# Interface substitutions in a minibinder against a Lactobacillus N-acetyltransferase

The target is the uncharacterized N-acetyltransferase in the pepI 3' region of Lactobacillus delbrueckii subsp. lactis.

Target sequence: MTGVKIVQVSEKDLPEFIAISRETFADTFGKDNSPEDMAKFLEKTINEDKLGGEIATPGSFFYFLKVDGEVAGYLKLDVDDAQNEEVDPNGLEIERIYLRKSFQHRGLGKQLFEFAEEKGREWSKSVLWLGVWEHNENAKNFYASRGLTRFSEHVFVLGDDRQTDFLLKKALV

Starting binder sequence: MMSKETIKRLLKETEKLMKETFKILKEWNKKDAENGKPQGAAGIALGEMRRLEKLYEKLEKELKEN

This is the structural model for those sequences.
């Protein structure tokens, strides 16, 4: 696709990074919850200190996918101690992968995933892994088509509520 | 050095944030799945849940050691 570029996010990009991160919330969340509750959550979880700290964290890397100069999505990769699960000390975690709605269904998700695989090989990582909600069938099918297989799970339990994320991985050669 | 009273208060606040975040995570996972997204908006709430879970475990450990 002409005009597609994937570039690393730095501190100078923080305002735009905050904006796209909050957009994913606003598009999905806004009609089901009060404006006040949304504002409190976004202020606590998606702000300059939080995202700036993530950008500055050793072993965490953020990338924009841009189409003709417009940010169409972003990717968060974690290595070493920045990984969120004890999967493999030499692993590469895809923590976040997001495309704006208007840029979906154009093969850009595949391009972001292939970029992550290339980075894993460039950084000499042996395993690529991620978590996915157990009932997200489309995501599970996408990752299966990329060669990932389930090997474990993480169960969130809060009172009587629970949610299971499957942990998926593939070898990088 | 934090007192036991301070640790207990922080555990309560952390649990409150976890309940709020968990509700959002469940709602967003359903919407992401309905929209065919591999890891859409729910990923942000998931990251926060993981952070709060680690914080809660750390505070529990400090309470037992204090």
């Amino acid at each position: 696709m002409t005009g597609v570029k994937i570039v690393q996010v730095s501190e100078k990009d923080l305002p735009e990074f905050i904006a796209i991160s909050r957009e994913t919330f606003a598009d999905t969340f806004g009609k089901d919850n009060s404006p006040e509750d949304m504002a409190k959550f976004l202020e606590k979880t998606i702000n300059e200190d939080k995202l700036g700290g993530e950008i500055a964290t050793p072993g965490s890397f953020f990338y924009f996918l841009k189409v003709d100069g417009e940010v169409a999505g972003y990717l968060k990769l974690d290595v070493d101690d920045a990984q969120n699960e004890e999967v493999d000390p030499n692993g590469l975690e895809i923590e976040r992968i997001y495309l704006r709605k208007s840029f979906q269904h154009r093969g850009l998700g595949k391009q972001l995933f292939e970029f992550a695989e290339e980075k894993g090989r460039e950084w000499s990582k042996s395993v690529l892994w991620l978590g996915v909600w157990e009932h997200n069938e489309n995501a599970k099918n996408f990752y299966a088509s990329r060669g990932l297989t389930r090997f474990s799970e993480h169960v969130f339990v809060l009172g009587d509520d629970r949610q299971t994320d499957f942990l998926l991985k593939k070898a990088l050669v | 050095m934090m007192s036991k009273e301070t640790i207990k208060r922080l555990l309560k606040e952390t649990e409150k944030l976890m309940k709020e975040t968990f509700k959002i995570l469940k709602e967003w996972n359903k919407k992401d799945a309905e929209n065919g997204k591999p890891q859409g908006a729910a990923g942000i709430a998931l990251g926060e849940m993981r952070r709060l879970e680690k914080l809660y475990e750390k505070l529990e450990k400090e309470l037992k050691e204090n």

All structures and outcomes below are computed predictions, and none rests on a binding measurement.

## 1. I44M

I44M ranks about level with the starting design, which remains the baseline. In binder helix 2, I44 lies against target S21, T24, F25 and I46. Methionine keeps most of this patch but trades F25 for target R96, while binder K37 gains contact with target Q104. The exchange appears to be an even one.

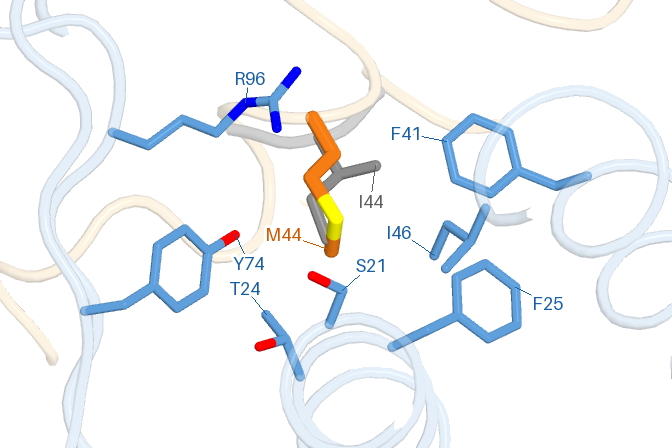
I44M, with the old side chain in gray, the new one in orange and target residues, including F25, I46 and R96, in blue. Throughout, dashed lines are the polar contacts of just the one model drawn; some don't hold up in repeat predictions, and the text doesn't count them.

## 2. I24V

With I24V, in helix 1, the ranking hardly moves and the baseline stands. Isoleucine touches target F25, F29 and F41, whereas the shorter valine reaches only F41. The wider aromatic contact seems to contribute little here.

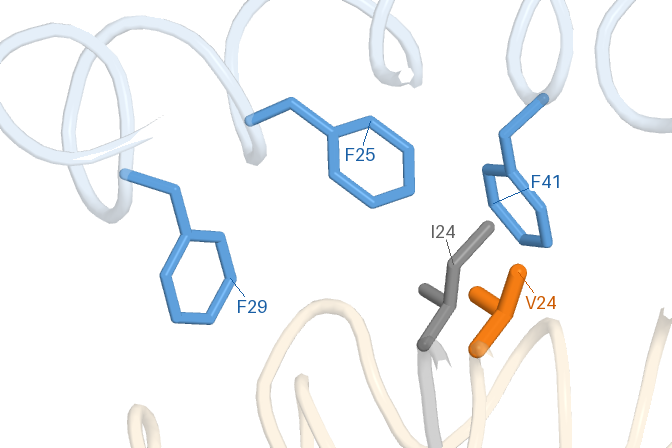
I24V beside target F25, F29 and F41.

## 3. I44L

I44L ranks alongside the baseline and is not kept. Leucine retains target T24 and adds R96, but gives up S21, F25 and I46. Elsewhere, binder E27 meets target F29 and binder A41 meets target T28, which may offset those losses.

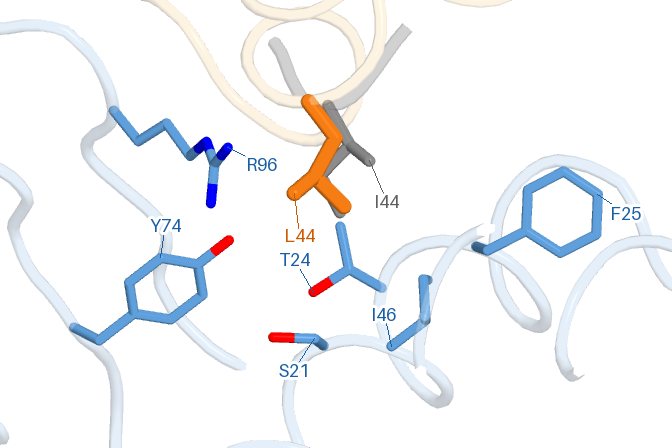
I44L among target S21, T24, F25, I46 and R96.

## 4. P38L

P38L ranks higher and becomes the baseline. In the loop between the binder's helices, proline rests against target F142 and Y143; leucine instead meets I97, A139 and F142. A longer, more flexible hydrophobic side chain plausibly fits this nonpolar patch better.

Helix 1 contacts shift too, so the gain may not be purely local. Binder K26 settles against target D161 and Q163, and binder W28 against target M38, while binder L25 and K30 leave target Q163 and W133, respectively.

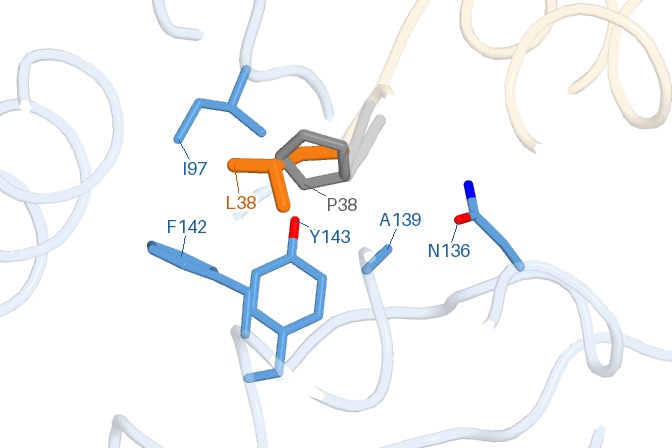
P38L with target I97, A139, F142 and Y143.

## 5. K31L

The K31L candidate ranks lower, so lysine stays. In helix 1, binder K31 touches target T28 and G30. Leucine keeps only T28, and binder W28 loses contact with target F29. A branched hydrocarbon may suit this spot less well than a long side chain with a charged tip.

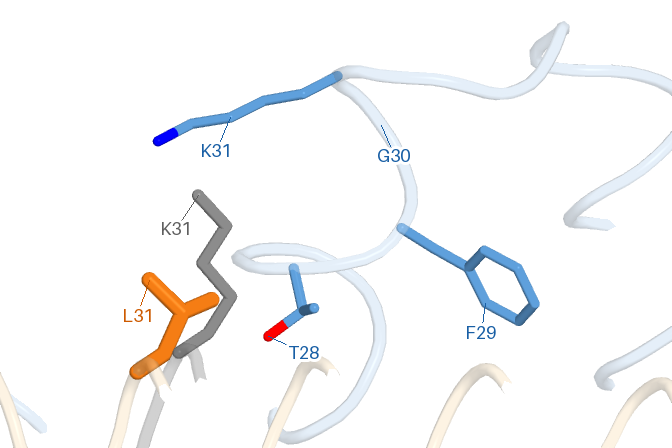
Binder K31L next to target T28, F29 and G30.

## 6. L46R

L46R ranks higher and joins P38L in the baseline. Leucine at this helix 2 position contacts target F156. Arginine preserves that contact and adds a salt bridge to target D165, probably because its hydrocarbon stem can lie along the ring while its charged end reaches the carboxylate. Other new contacts may help: binder F22 with target V157, binder L25 with target F156, and a salt bridge from binder K37 to target D27.

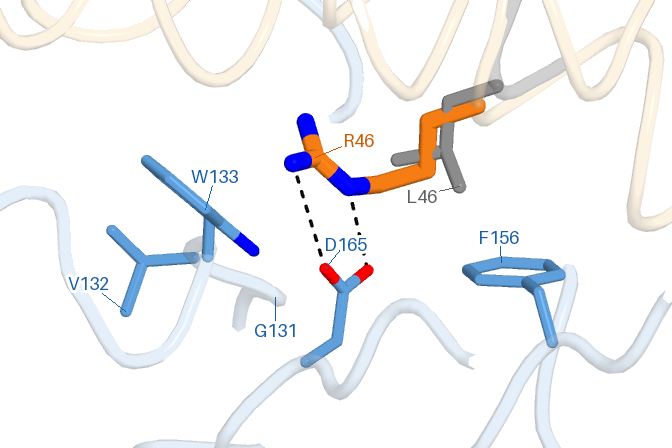
L46R near target W133, F156 and D165.

## 7. F22S+E27Q

Together, F22S+E27Q rank lower, and neither is carried forward. Both lie in helix 1. Binder F22 spans target F156, V157, L158, D161, R162 and Q163, whereas serine offers only hydrogen bonds to Q163. At binder position 27, a hydrogen bond to target N33 gives way to contact with target F29. Binder N29 also loses its hydrogen bond to target Q163. Removal of the aromatic ring is the likelier cause, although this candidate cannot separate the substitutions.

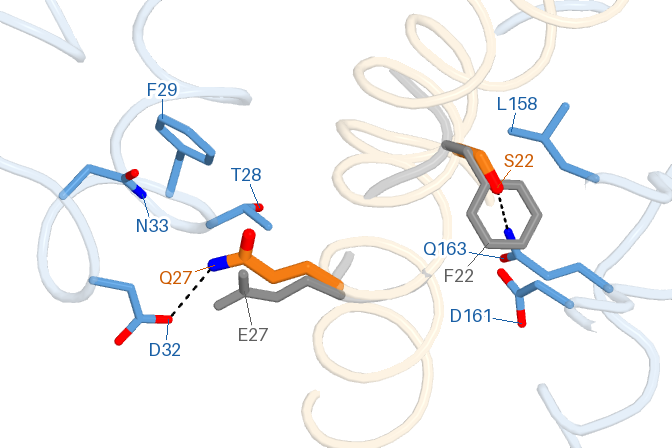
F22S+E27Q with target F29, N33, L158, D161 and Q163.

## 8. I44F+R50Q

I44F+R50Q, both in helix 2, leaves the rank essentially unchanged, and the baseline holds. Phenylalanine keeps the contacts that I44 now makes with target F25, I46 and R96, but loses S21. Glutamine stays against target N84 and F156, replacing arginine's salt bridges to target E85 and D165 with a hydrogen bond to E85. New hydrogen bonds from binder Q39 to target Y143, and between the backbones of binder G40 and target I97, may compensate.

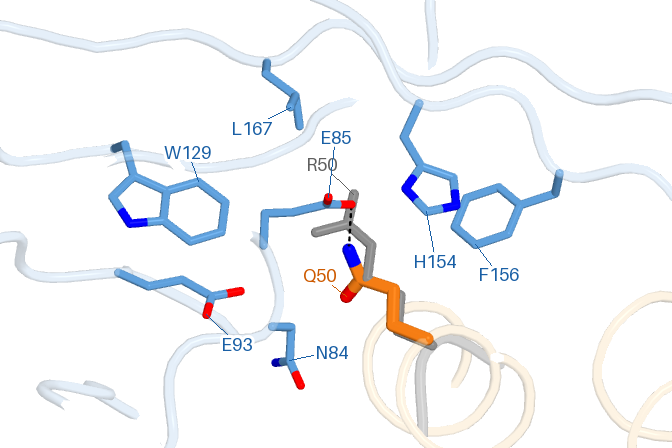
R50Q amid target N84, E85, H154 and F156.

## 9. R46P

R46P ranks below the baseline, which keeps arginine. Proline makes only glancing contact with target F156 and D165, and the salt bridge to D165 disappears, as does that between binder K37 and target D27. Proline also lacks a backbone amide hydrogen and may disturb helix 2, so the drop need not reflect lost contacts alone.

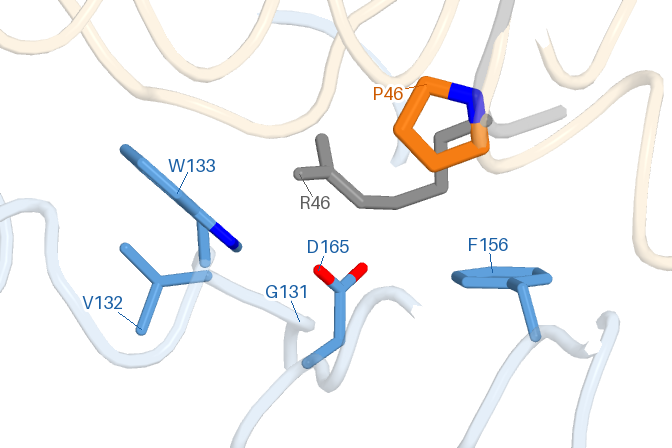
R46P facing target W133, F156 and D165.

## 10. R51D

The charge reversal R51D ranks lower and is dropped. From helix 2, arginine forms salt bridges with target E54 and E95, despite lying near the positive target residues K50, K76 and R96. Aspartate loses those bridges and only grazes K50. Reaching the acidic groups of this mixed patch appears to matter more than relieving repulsion from the basic ones.

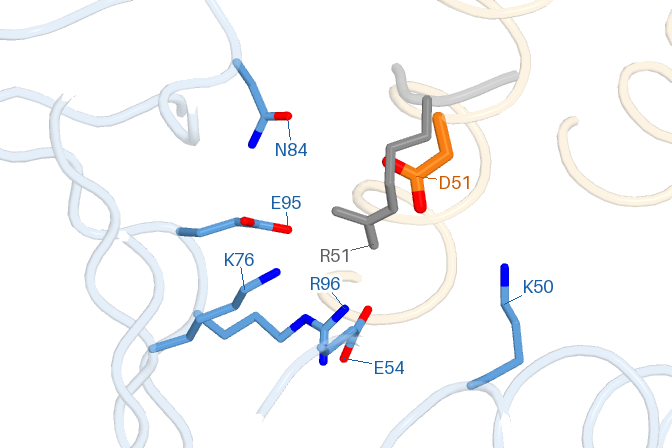
R51D among target K50, E54, K76, E95 and R96.

## 11. N29D

N29D makes no appreciable difference to the ranking and is not adopted. Like asparagine, aspartate at this helix 1 position lies against target W133 and hydrogen bonds to target Q163. Its negative charge comes close to target D165, but the preserved shape and hydrogen bond seem sufficient.

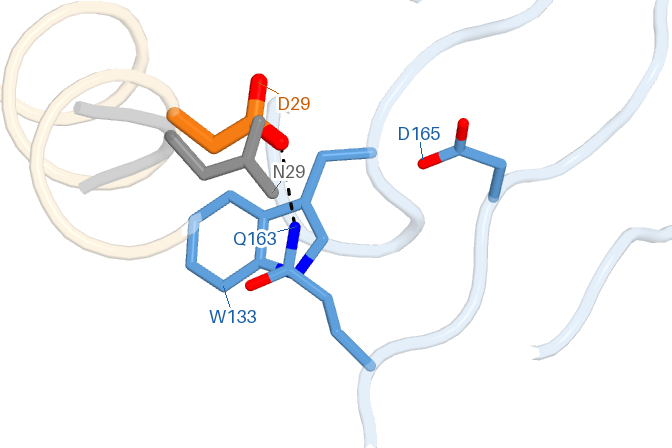
N29D beside target W133, Q163 and D165.

## 12. E27D+K31R

The pair E27D+K31R ranks on a par with the baseline, which is retained. In helix 1, shortening E27 removes its hydrogen bond to target N33, while arginine touches target T28 just as lysine does. Both substitutions conserve charge, which may explain the tolerance.

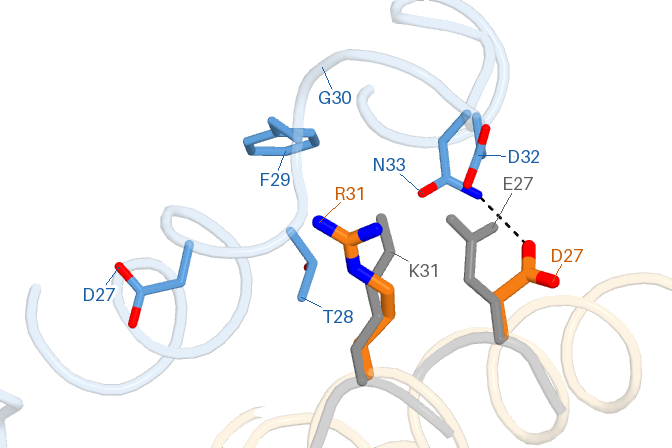
E27D+K31R alongside target T28, F29, D32 and N33.

## 13. I24V

On the current baseline, I24V again ranks about the same, and isoleucine stays. Here both side chains contact only target F41, so valine gives up little. In the loop, binder Q39 gains a hydrogen bond to target Y143 and loses contact with target R96, with no evident net effect.

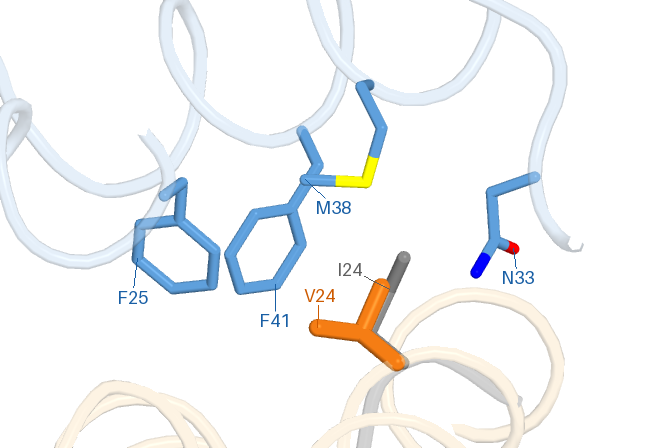
I24V with target F25, N33, M38 and F41.

## 14. K37N

K37N neither raises nor lowers the rank noticeably, so the baseline continues. This loop residue exchanges a salt bridge with target D27 for a hydrogen bond to target Q104, while its backbone remains hydrogen bonded to target N136. One polar contact apparently stands in for the other.

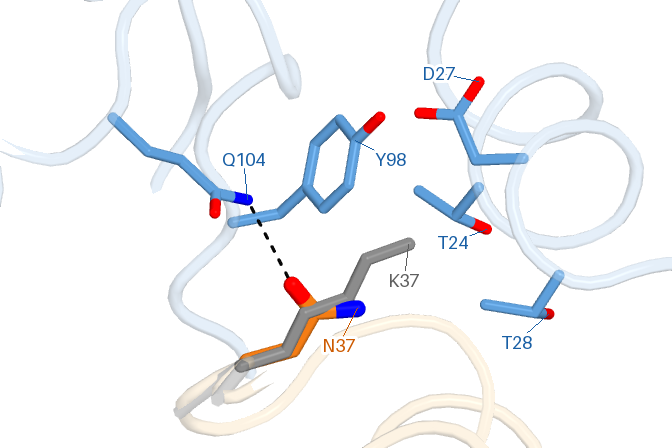
K37N near target D27, Y98 and Q104.

## 15. K26I+Q39S

K26I+Q39S roughly matches the baseline in rank and is set aside. In helix 1, isoleucine still touches target D161 and Q163 but cannot form lysine's salt bridge to D161. In the loop, serine keeps glutamine's contacts with target R96 and I97, including the backbone hydrogen bond to I97, but loses a hydrogen bond to the backbone of target G131. Neither lost bond appears essential in this combination.

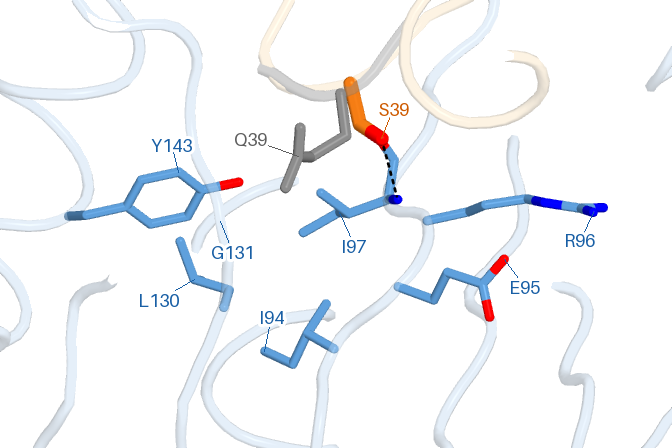
Q39S against target R96, I97, G131 and Y143.

## 16. K26R

The ranking is about the same with K26R, and lysine remains. Arginine preserves the salt bridge to target D161 and the contact with target Q163, while binder K23 gains contact with target L158. Either long, basic side chain seems to serve here.

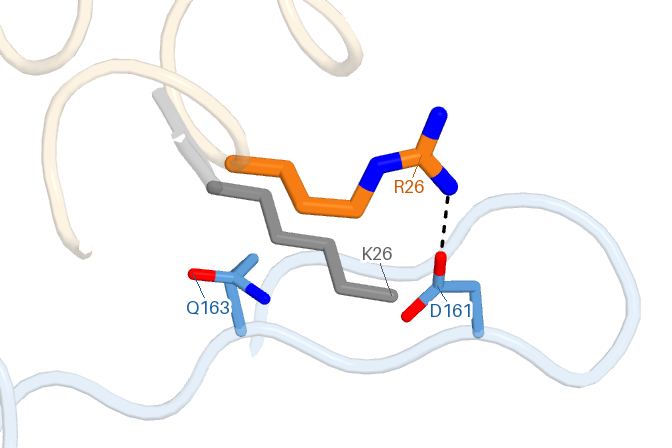
K26R next to target D161 and Q163.

## 17. F22S

On its own, F22S ranks lower and is rejected. Serine hydrogen bonds to target D161 and Q163 but surrenders the ring's broad coverage of target F156 to L158 and D161 to Q163. Binder N29 again loses its hydrogen bond to target Q163. F22S thus lowers the rank without E27Q, suggesting that small polar contacts cannot replace a large aromatic surface here.

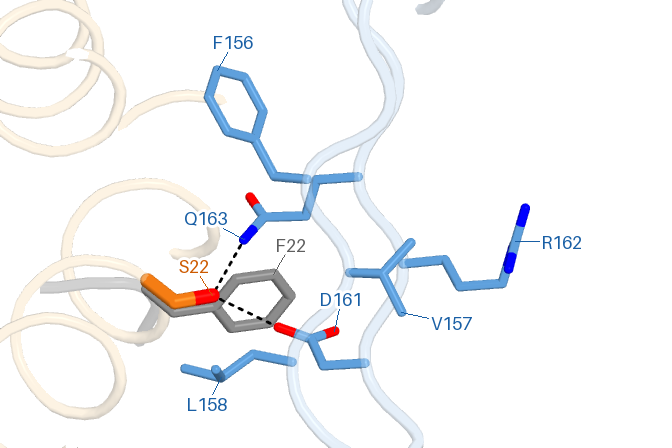
F22S with target F156, V157, L158, D161, R162 and Q163.

## 18. I44M

Applied to the current baseline, I44M once more ranks about level and is not kept. Methionine holds target F25, I46 and R96 and lets go of S21. Together with the leucine and phenylalanine candidates, this suggests a site that accepts hydrophobic side chains of varied shape.

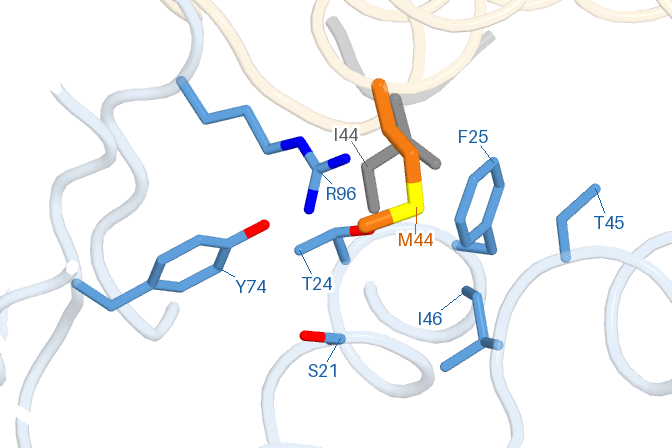
I44M amid target S21, F25, I46 and R96.

## 19. W28A+E48R

W28A+E48R ranks higher, and both substitutions enter the baseline. In helix 1, tryptophan contacts target F25, T28 and M38, whereas alanine touches target F29. Binder I24, E27 and K31 also gain contact with F29, as though removing bulk lets the helix close around that ring.

In helix 2, glutamate's salt bridge to target K50 is replaced by arginine's salt bridge to target E54 and a hydrogen bond to the backbone of target T45. There are apparent costs: arginine lies near the like charge of target R96, and the binder loop loses some contacts with target R96 and I97. Neither substitution is tested alone, so the gain belongs to the pair.

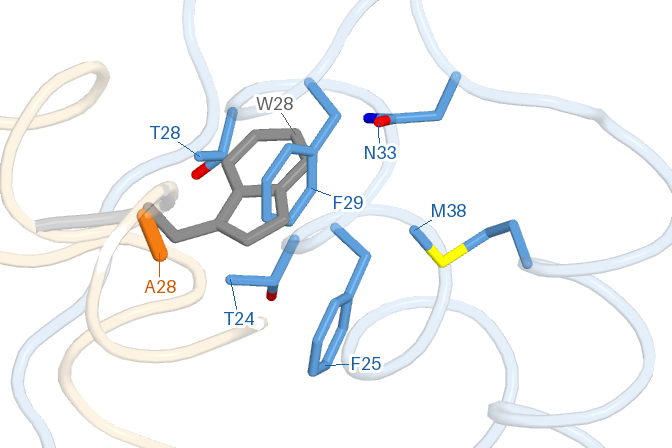
W28A beside target F25, T28, F29 and M38.

## Final design

The best design carries W28A+P38L+L46R+E48R. It ranks far higher than the start, and its interface is predicted with confidence.

Final binder sequence: MMSKETIKRLLKETEKLMKETFKILKEANKKDAENGKLQGAAGIARGRMRRLEKLYEKLEKELKEN

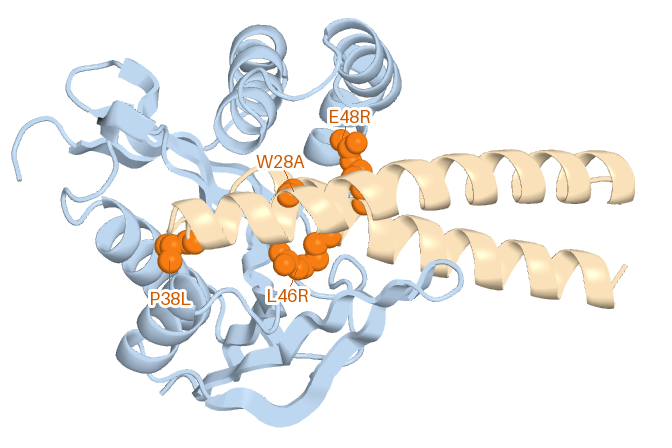
The final complex, with the target in pale blue, the binder in pale orange and side chains that differ from the start as orange spheres.

## What the predictions favor

The predictions favor a binder that combines hydrophobic coverage with long, basic side chains directed at the target's acidic residues. In helix 1, they favor a large aromatic residue at position 22, spread over the target surface around F156, L158 and Q163. In the loop, leucine is preferred to proline at position 38, against target A139 and F142. In helix 2, arginine at 46 joins contact with target F156 to a salt bridge with target D165, and arginine at 51 reaches target E54 and E95. Alanine at binder position 28, beside target F29, and arginine at 48, paired with target E54, are favored as a combination.

Other binder positions allow some latitude. Position 44 accepts isoleucine, leucine or methionine, 24 accepts isoleucine or valine, 26 lysine or arginine, 29 asparagine or aspartate, and 37 lysine or asparagine. The changes to avoid, because they are expected to weaken binding, are serine in place of the ring at 22, leucine in place of lysine at 31, proline within the helix at 46, and aspartate in place of arginine at 51.